Designing a nanobody against an SCP2 sterol-binding domain

The target is an SCP2 sterol-binding domain-containing protein from Acidithiobacillus.

Target sequence: MERFLSIPWMEAYAAHCSADEALAAALKGFNASIEYGWLDTDYPNVYLTLVNGLPHGVTETLPKKAQLRVHASRETWMRIHQRELSGKKAFLTQQLQFRGSMLTLLKYMDPFNATFRRMGDIPANF

Starting nanobody, numbered sequentially along the chain: EVQLVESGGGLVQPGGSLRLSCTTSTSGHLVLLMGWYRQAPGKQRELVASITYDGDTVYADSMKGRFTISRDNARNTVFLEMNNLTTEDTAVYYCNAFVALSDEESEYYWGQGTQVTVSS

Computed backbone of the complex, before any changes:
């Protein structure tokens, strides 16, 4: 069982999401690096690069530019993983803090919310 | 420059009503999310309600049915209609906004707060 938002965890999570045909279709056209991080721990950020909605790499090294950056407390990530809190509700209540391209967020809001729901499919330590 | 200006707080008797408003002044930036938080003496700041540009809302459970959030996108103004107020609603109410500053940059802004006091 890997730590939440570690490289091996993120690789399994990204592979899982890309195998979902409806989700992959909804993310078609999405080209960005996403930073996933923490508000209250010193764990490193993890970066997932998507090209046309498909995973193209996972690093802990900052890519040239992370177009979307998403941070939450350890407790908030646990509640999202356990599906006690949806990504959309977490965003609306600022427990999940989004920074970056708002036009990208608006265009892909529904598939992004679905990806947060998928986090609970991959076992994790926190 | 982004500025948030709150109004509508004050003193009200239990069972009374207040309407809070907050205008986000920008240089044409999109205000994606607006909301209200409150902080009572001796407590941590808590969500009251928030609303997206498209009108999606969320309310804290204790405020459901008594409080209504709305927004006027043309004026970047968010409102909080507060009904059936009790002394437990006494707090400083803070306006909050999430603003797209550019295609690649966004940030959270807070107002200075407006006092709501419910007292007989």
């Amino acid at each position: 069982m890997e730590r939440f938002l570690s490289i091996p965890w993120m690789e399994a999570y990204a592979a899982h999401c890309s195998a979902d045909e409806a989700l992959a279709a909804a993310l078609k056209g999405f080209n960005a690096s996403i930073e996933y991080g923490w508000l209250d721990t010193d764990y490193p950020n993890v970066y997932l690069t998507l090209v046309n909605g498909l995973p193209h790499g996972v690093t802990e090294t900052l890519p040239k530019k992370a177009q979307l950056r998403v941070h939450a407390s350890r407790e908030t990530w646990m509640r999202i993983h356990q599906r006690e809190l949806s990504g959309k509700k977490a965003f609306l209540t600022q427990q999940l803090q989004f920074r970056g391209s708002m036009l990208t967020l608006l265009k892909y809001m529904d598939p992004f919310n679905a990806t947060f729901r998928r986090m609970g499919d991959i076992p994790a330590n926190f | 420059e982004v500025q948030l200006v709150e109004s509508g707080g004050g003193l009200v008797q239990p069972g009374g009503s207040l309407r809070l408003s907050c205008t986000t002044s920008t240089s044409g930036h999109l205000v994606l999310l607006m909301g209200w938080y409150r902080q009572a003496p001796g407590k941590q700041r808590e969500l009251v309600a928030s609303i997206t540009y498209d009108g999606d809302t969320v309310y804290a459970d204790s405020m459901k049915g008594r409080f209504t959030i709305s927004r006027d996108n043309a004026r970047n103004t968010v409102f909080l209609e507060m009904n059936n107020l009790t002394t437990e609603d006494t707090a400083v109410y803070y306006c909050n906004a999430f603003v797209a500053l550019s295609d690649e940059e966004s940030e959270y802004y807070w107002g200075q707060g407006t006092q709501v006091t419910v007292s007989s």

The structures and binding effects here are model predictions, so experiments might show something different.

Trial 1. Leu32Ile/Glu105Asp alters CDR1, where Leu32 packs on target Phe91 and Leu106, and CDR3, where Glu105 grazes target Gly100. Modelling the pair suggests better binding, and both mutations are carried forward. Ile32 keeps Leu106 and trades Phe91 for Met102, while Asp105 finds no steady partner. Binder Asp103 and Ser106 lose their hold on target residues 100 to 102. Isoleucine may fit the nonpolar surface better, but the contacts do not clearly explain the gain, and neither mutation is tested alone.

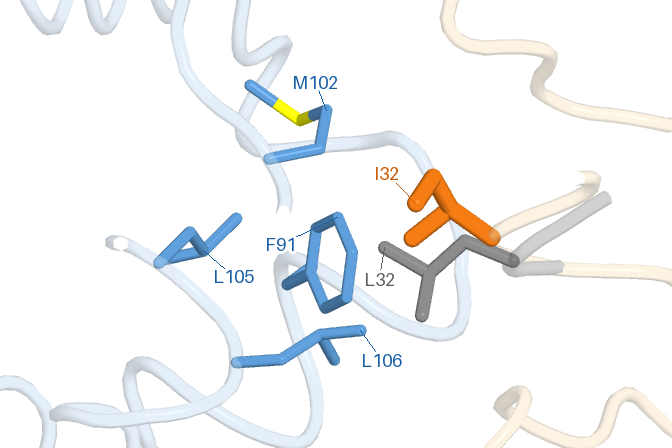
Leu32Ile beside target Phe91, Met102, Leu105 and Leu106, with the old side chain gray, the new one orange and target residues blue. Here and below, any dashes link polar atoms that lie close in one sampled model; the description keeps to bonds found in a majority of the models.

Trial 2. Val58Asp/Ser106Thr replaces a CDR2 valine lying against target Lys89 and Leu92, and a CDR3 serine whose backbone hydrogen-bonds to target Arg99. The pair weakens predicted affinity and is dropped. No reliable binding arrangement emerges. A charge beside Leu92 may be costly, or threonine's extra methyl group may fit poorly; the two effects cannot be separated.

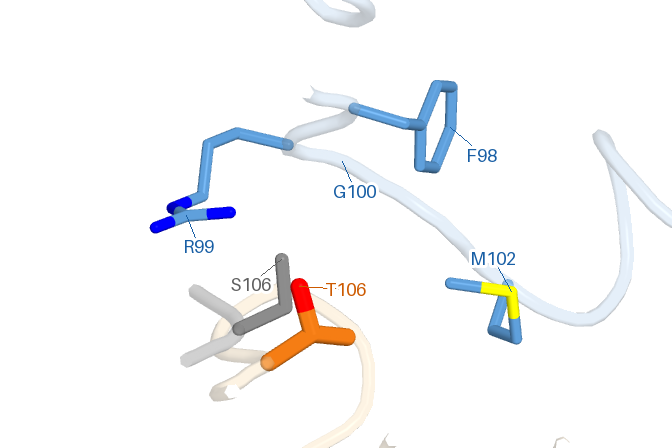
Ser106Thr near target Phe98, Arg99, Gly100 and Met102.

Trial 3. Asp103Glu lengthens a CDR3 side chain that only brushes target Gly100 and Ser101. From what the model says, it likely has little effect on binding, and the best design so far stands. Glu103 touches the same residues just as lightly. With the charge conserved and so little contact, one more methylene group probably has little to act on.

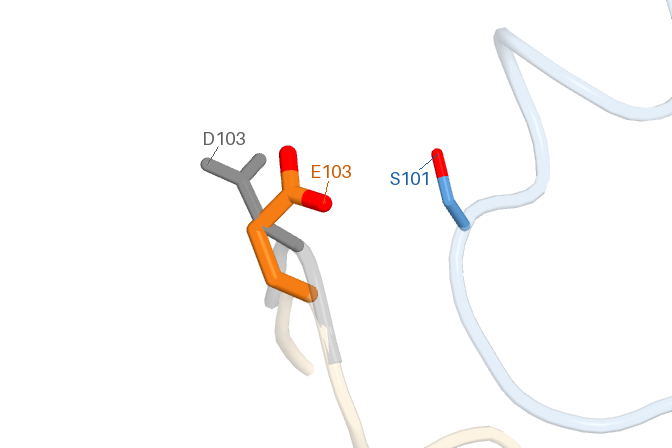
Asp103Glu beside target Ser101.

Trial 4. Phe98Trp enlarges the binder's CDR3 ring that rests on target Phe91 and Met102. With it applied, predicted binding is greatly reduced, and the mutation is discarded. The model cannot place this variant on the target with confidence. The likely reason is steric: tryptophan's double ring may need more room than this hydrophobic site offers.

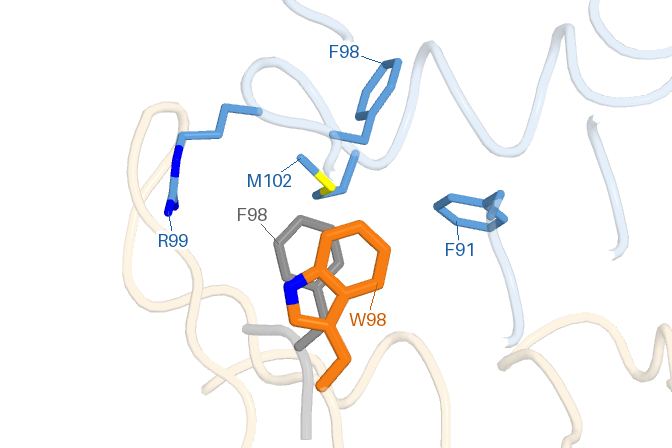
Binder Phe98Trp among target Phe91, Phe98, Arg99 and Met102.

Trial 5. Asp56Lys reverses the charge of a CDR2 residue that forms a salt bridge with target Lys88. Compared with the best design so far, it is predicted to reduce affinity, so Asp56 stays. The position of the binder becomes uncertain. Presumably an attractive ion pair has given way to repulsion between two lysines.

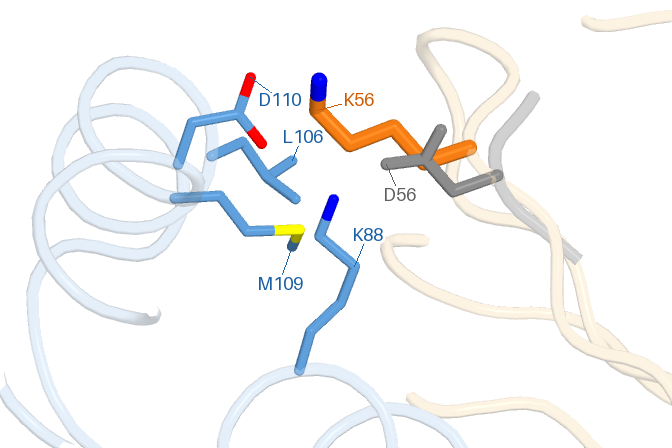
Asp56Lys with target Lys88, Leu106, Met109 and Asp110.

Trial 6. Phe98Leu puts a smaller, aliphatic side chain in place of the binder ring on target Phe91 and Met102. The calculation suggests much better binding, and the mutation is kept. Leu98 retains both partners, and three links appear further along CDR3: the Asp103 backbone bonds to target Ser101, Asp105 forms a salt bridge with target Arg69, and Ser106 bonds to the backbone of target Gly100. Together with the tryptophan result, this suggests that a compact hydrophobic group lets the loop settle against the target.

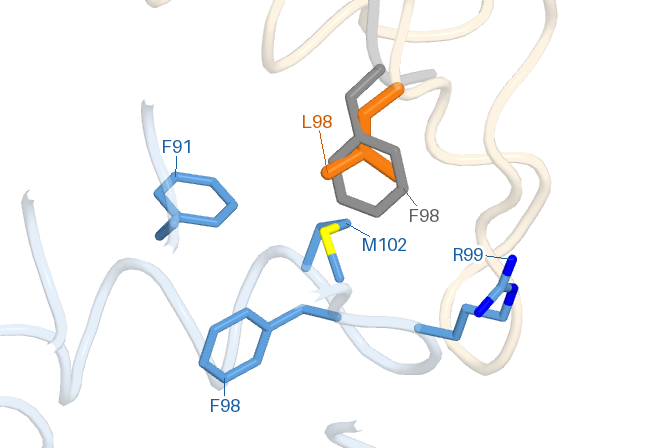
Binder Phe98Leu among target Phe91, Phe98, Arg99 and Met102.

Trial 7. Leu33Phe introduces a ring in CDR1, where the leucine packs on target Phe91 and Leu92. The change sharply weakens predicted affinity and is set aside. Phe33 still meets Phe91 but exchanges Leu92 for the polar Gln94. The rigid ring may be too bulky to sit where leucine does, given the side chains around it.

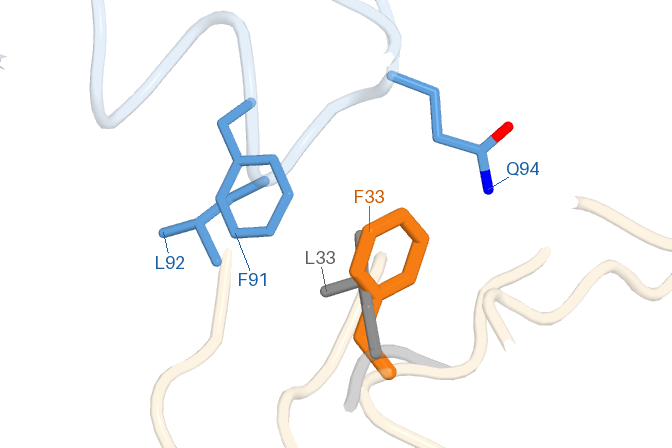
Leu33Phe beside target Phe91, Leu92 and Gln94.

Trial 8. Ser106Arg replaces a small CDR3 residue that hydrogen-bonds to the backbone of target Gly100 and lies against Met102. According to the model, it likely diminishes binding greatly, and the serine is retained. No dependable complex is obtained. Arginine is probably too long for a position so near the target's main chain, and it also brings a positive charge close to target Arg99.

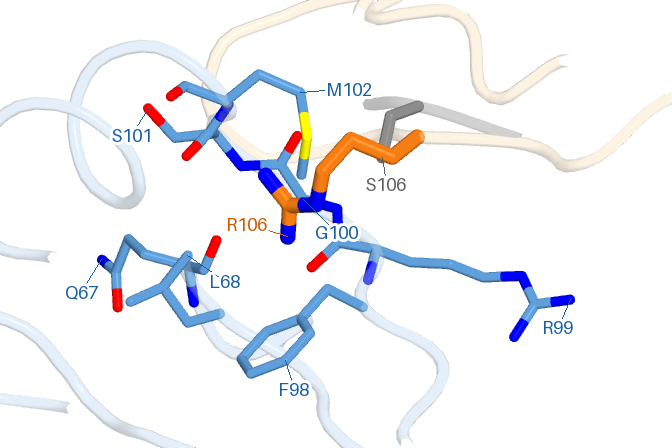
Ser106Arg laid onto the earlier design's pose, near target Gln67, Leu68 and residues Phe98 to Met102.

Trial 9. Thr52Leu/Asp103Glu changes a CDR2 threonine that packs on target Leu92 and the CDR3 aspartate whose backbone bonds to target Ser101. With both applied, binding is expected to be enhanced, and this becomes the best design so far. Leu52 reaches Phe91 and Met109 as well as Leu92, and neighbouring binder Tyr53 now packs on target Leu106. Glu103 keeps the backbone bond. Since Asp103Glu alone made little difference in an earlier design, leucine's wider coverage of the nonpolar helical surface is the likelier cause.

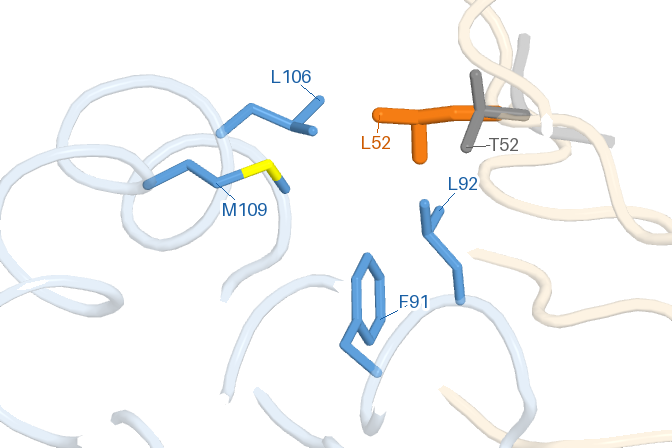
Thr52Leu with target Phe91, Leu92, Leu106 and Met109.

Trial 10. Asn96Glu/Ser106Asn alters two CDR3 residues: Asn96, in faint contact with target Gln94, and Ser106, which engages target Gly100 and Met102. Relative to the best design so far, the pair is predicted to reduce affinity substantially and is not kept. Glu96 hydrogen-bonds to Gln94, and Asn106 adds bonds to target Phe98 and Arg99. However, binder Leu33 loses target Phe91, and binder Leu98 loses target Met102. The new polar contacts seem to come at the expense of more valuable hydrophobic packing, though either mutation could be responsible.

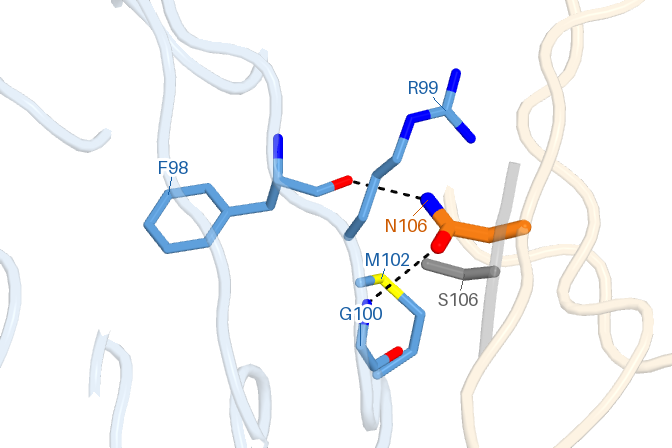
Ser106Asn near target Phe98, Arg99, Gly100 and Met102.

Trial 11. Asn96Ser shortens the binder side chain that makes only passing contact with target Gln94. Modelling it suggests better binding, and it is carried forward. Ser96 forms a hydrogen bond with Gln94. Glu96 did so too, so the bond alone may not be the whole explanation: a small, neutral hydroxyl can probably supply it without disturbing the packing nearby.

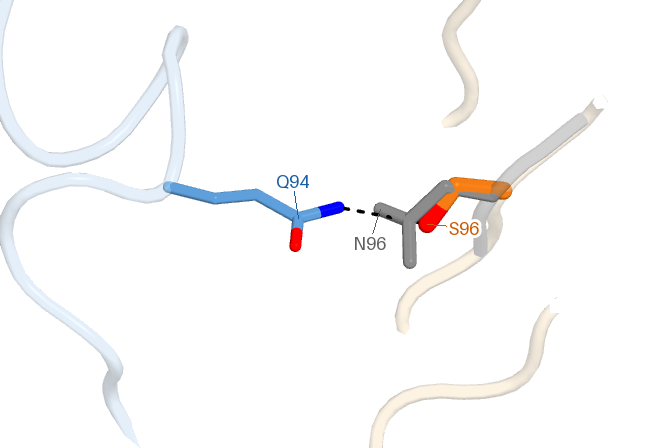
Asn96Ser beside target Gln94.

Trial 12. Leu33Phe/Leu98Gly enlarges one binder leucine, which lies on target Phe91 and Leu92, and removes the side chain of another, which lies on Phe91 and Met102. The combination lowers predicted affinity, and both leucines remain. Phe33 spreads across Phe91, Leu92, Gln94 and Met102, while Gly98 scarcely reaches Met102. Other contacts shift: binder Leu30 gains target Leu103, for example, while binder Ile32 loses Leu106 and Leu52 loses Phe91. The ring may borrow the space that glycine vacates, yet this appears to fit less well than two leucines.

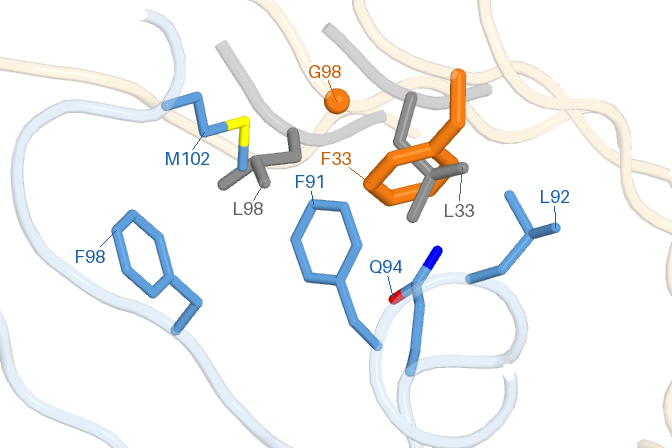
Leu33Phe/Leu98Gly among target Phe91, Leu92, Gln94, Phe98 and Met102.

Trial 13. Ser106Tyr/Glu107Gln replaces the CDR3 serine beside target Gly100 and Met102 and neutralizes the glutamate that forms a salt bridge with target Arg99. From what the model says, the pair likely diminishes binding severely, and it is abandoned. The variant has no well-defined placement on the target. Crowding by tyrosine, loss of the ion pair, or both could account for this.

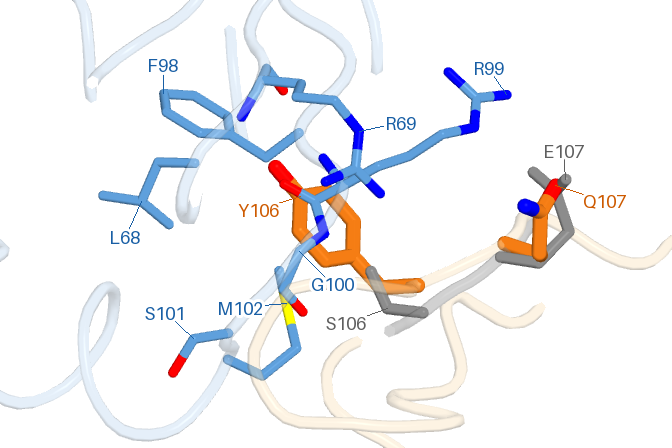
Ser106Tyr/Glu107Gln laid onto the earlier design's pose, near target Leu68, Arg69 and residues Phe98 to Met102.

Trial 14. Leu52Thr/Ser106Leu restores threonine where leucine covers target Phe91, Leu92 and Met109, and removes the hydroxyl that bonds to target Gly100. With these applied, modelled binding is much reduced, and neither is adopted. Thr52 merely skims Leu92. Binder Leu106 packs on target Phe98 and Met102 but lacks the Gly100 bond. Binder Leu98 loses Met102, and the salt bridges from Asp105 to target Arg69 and from Glu107 to target Arg99 disappear. Thinner CDR2 packing and a disturbed CDR3 may both contribute.

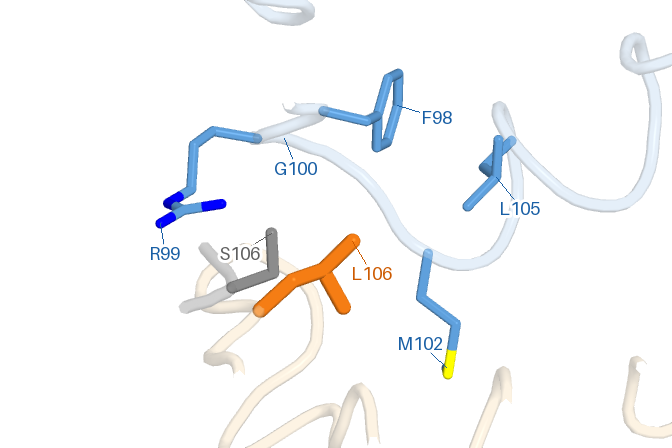
Ser106Leu near target Phe98, Arg99, Gly100, Met102 and Leu105.

Trial 15. Glu103Gln/Ser106Thr removes the charge from the CDR3 residue whose backbone bonds to target Ser101, and adds a methyl group to the serine at target Gly100 and Met102. Against the best design so far, the pair is predicted to reduce affinity markedly and is dropped. Thr106 keeps the Gly100 bond but not the Met102 packing, and Gln103 loses the Ser101 bond. Binder Ile32 and Leu98 also part from target Leu106 and Met102, respectively. Even a methyl group may shift this loop, although the lost charge could also matter.

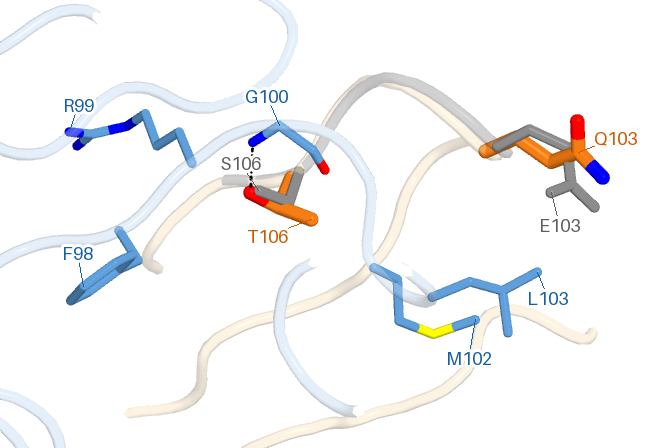
Ser106Thr, made together with Glu103Gln, near target Phe98, Arg99, Gly100, Met102 and Leu103.

The best design overall comes from trial 11 and carries Leu32Ile/Thr52Leu/Asn96Ser/Phe98Leu/Asp103Glu/Glu105Asp. It is predicted to bind much better than the starting nanobody, and its interface is modelled with confidence.

Final sequence: EVQLVESGGGLVQPGGSLRLSCTTSTSGHLVILMGWYRQAPGKQRELVASILYDGDTVYADSMKGRFTISRDNARNTVFLEMNNLTTEDTAVYYCSALVALSEEDSEYYWGQGTQVTVSS

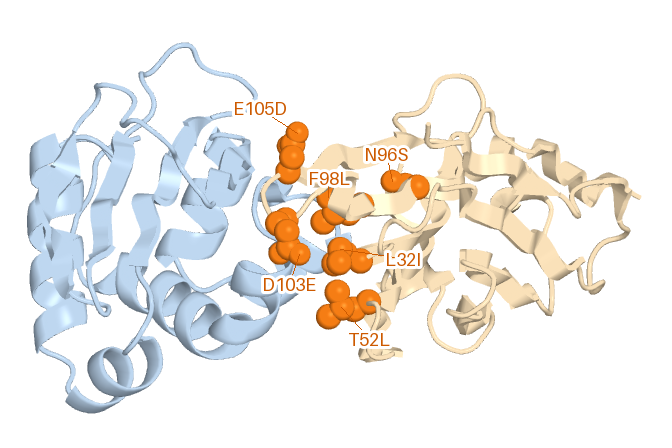
The final complex, with the target pale blue, the binder pale orange and the side chains that differ from the start shown as orange spheres.

For this target, the predictions favor medium-sized aliphatic side chains over the helical surface formed by Phe91, Leu92, Met102, Leu106 and Met109. Binder Ile32, Leu33, Leu52, Val58 and Leu98 supply them, with the strongest single gain at position 98. Aromatic rings at 33 and 98 fare worse than leucine.

Around that patch, the predictions favor small hydroxyl side chains: binder Ser96 for target Gln94 and Ser106 for the backbone of target Gly100. Every variant that replaces Ser106 does worse, although only arginine is tested alone. Binder Tyr37, Ser50 and Tyr108, which are never varied, add hydrogen bonds to the target backbone at Thr93, Leu92 and Phe98, respectively.

The target's basic residues are matched by acids, with binder Asp56, Glu104, Asp105 and Glu107 facing Lys88, Lys65, Arg69 and Arg99, respectively. Only the first pairing is tested by a single mutation, and either acid appears to serve at binder position 103. The predictions argue against a positive charge at 56, extra bulk at 106, and new polar contacts that cost hydrophobic packing.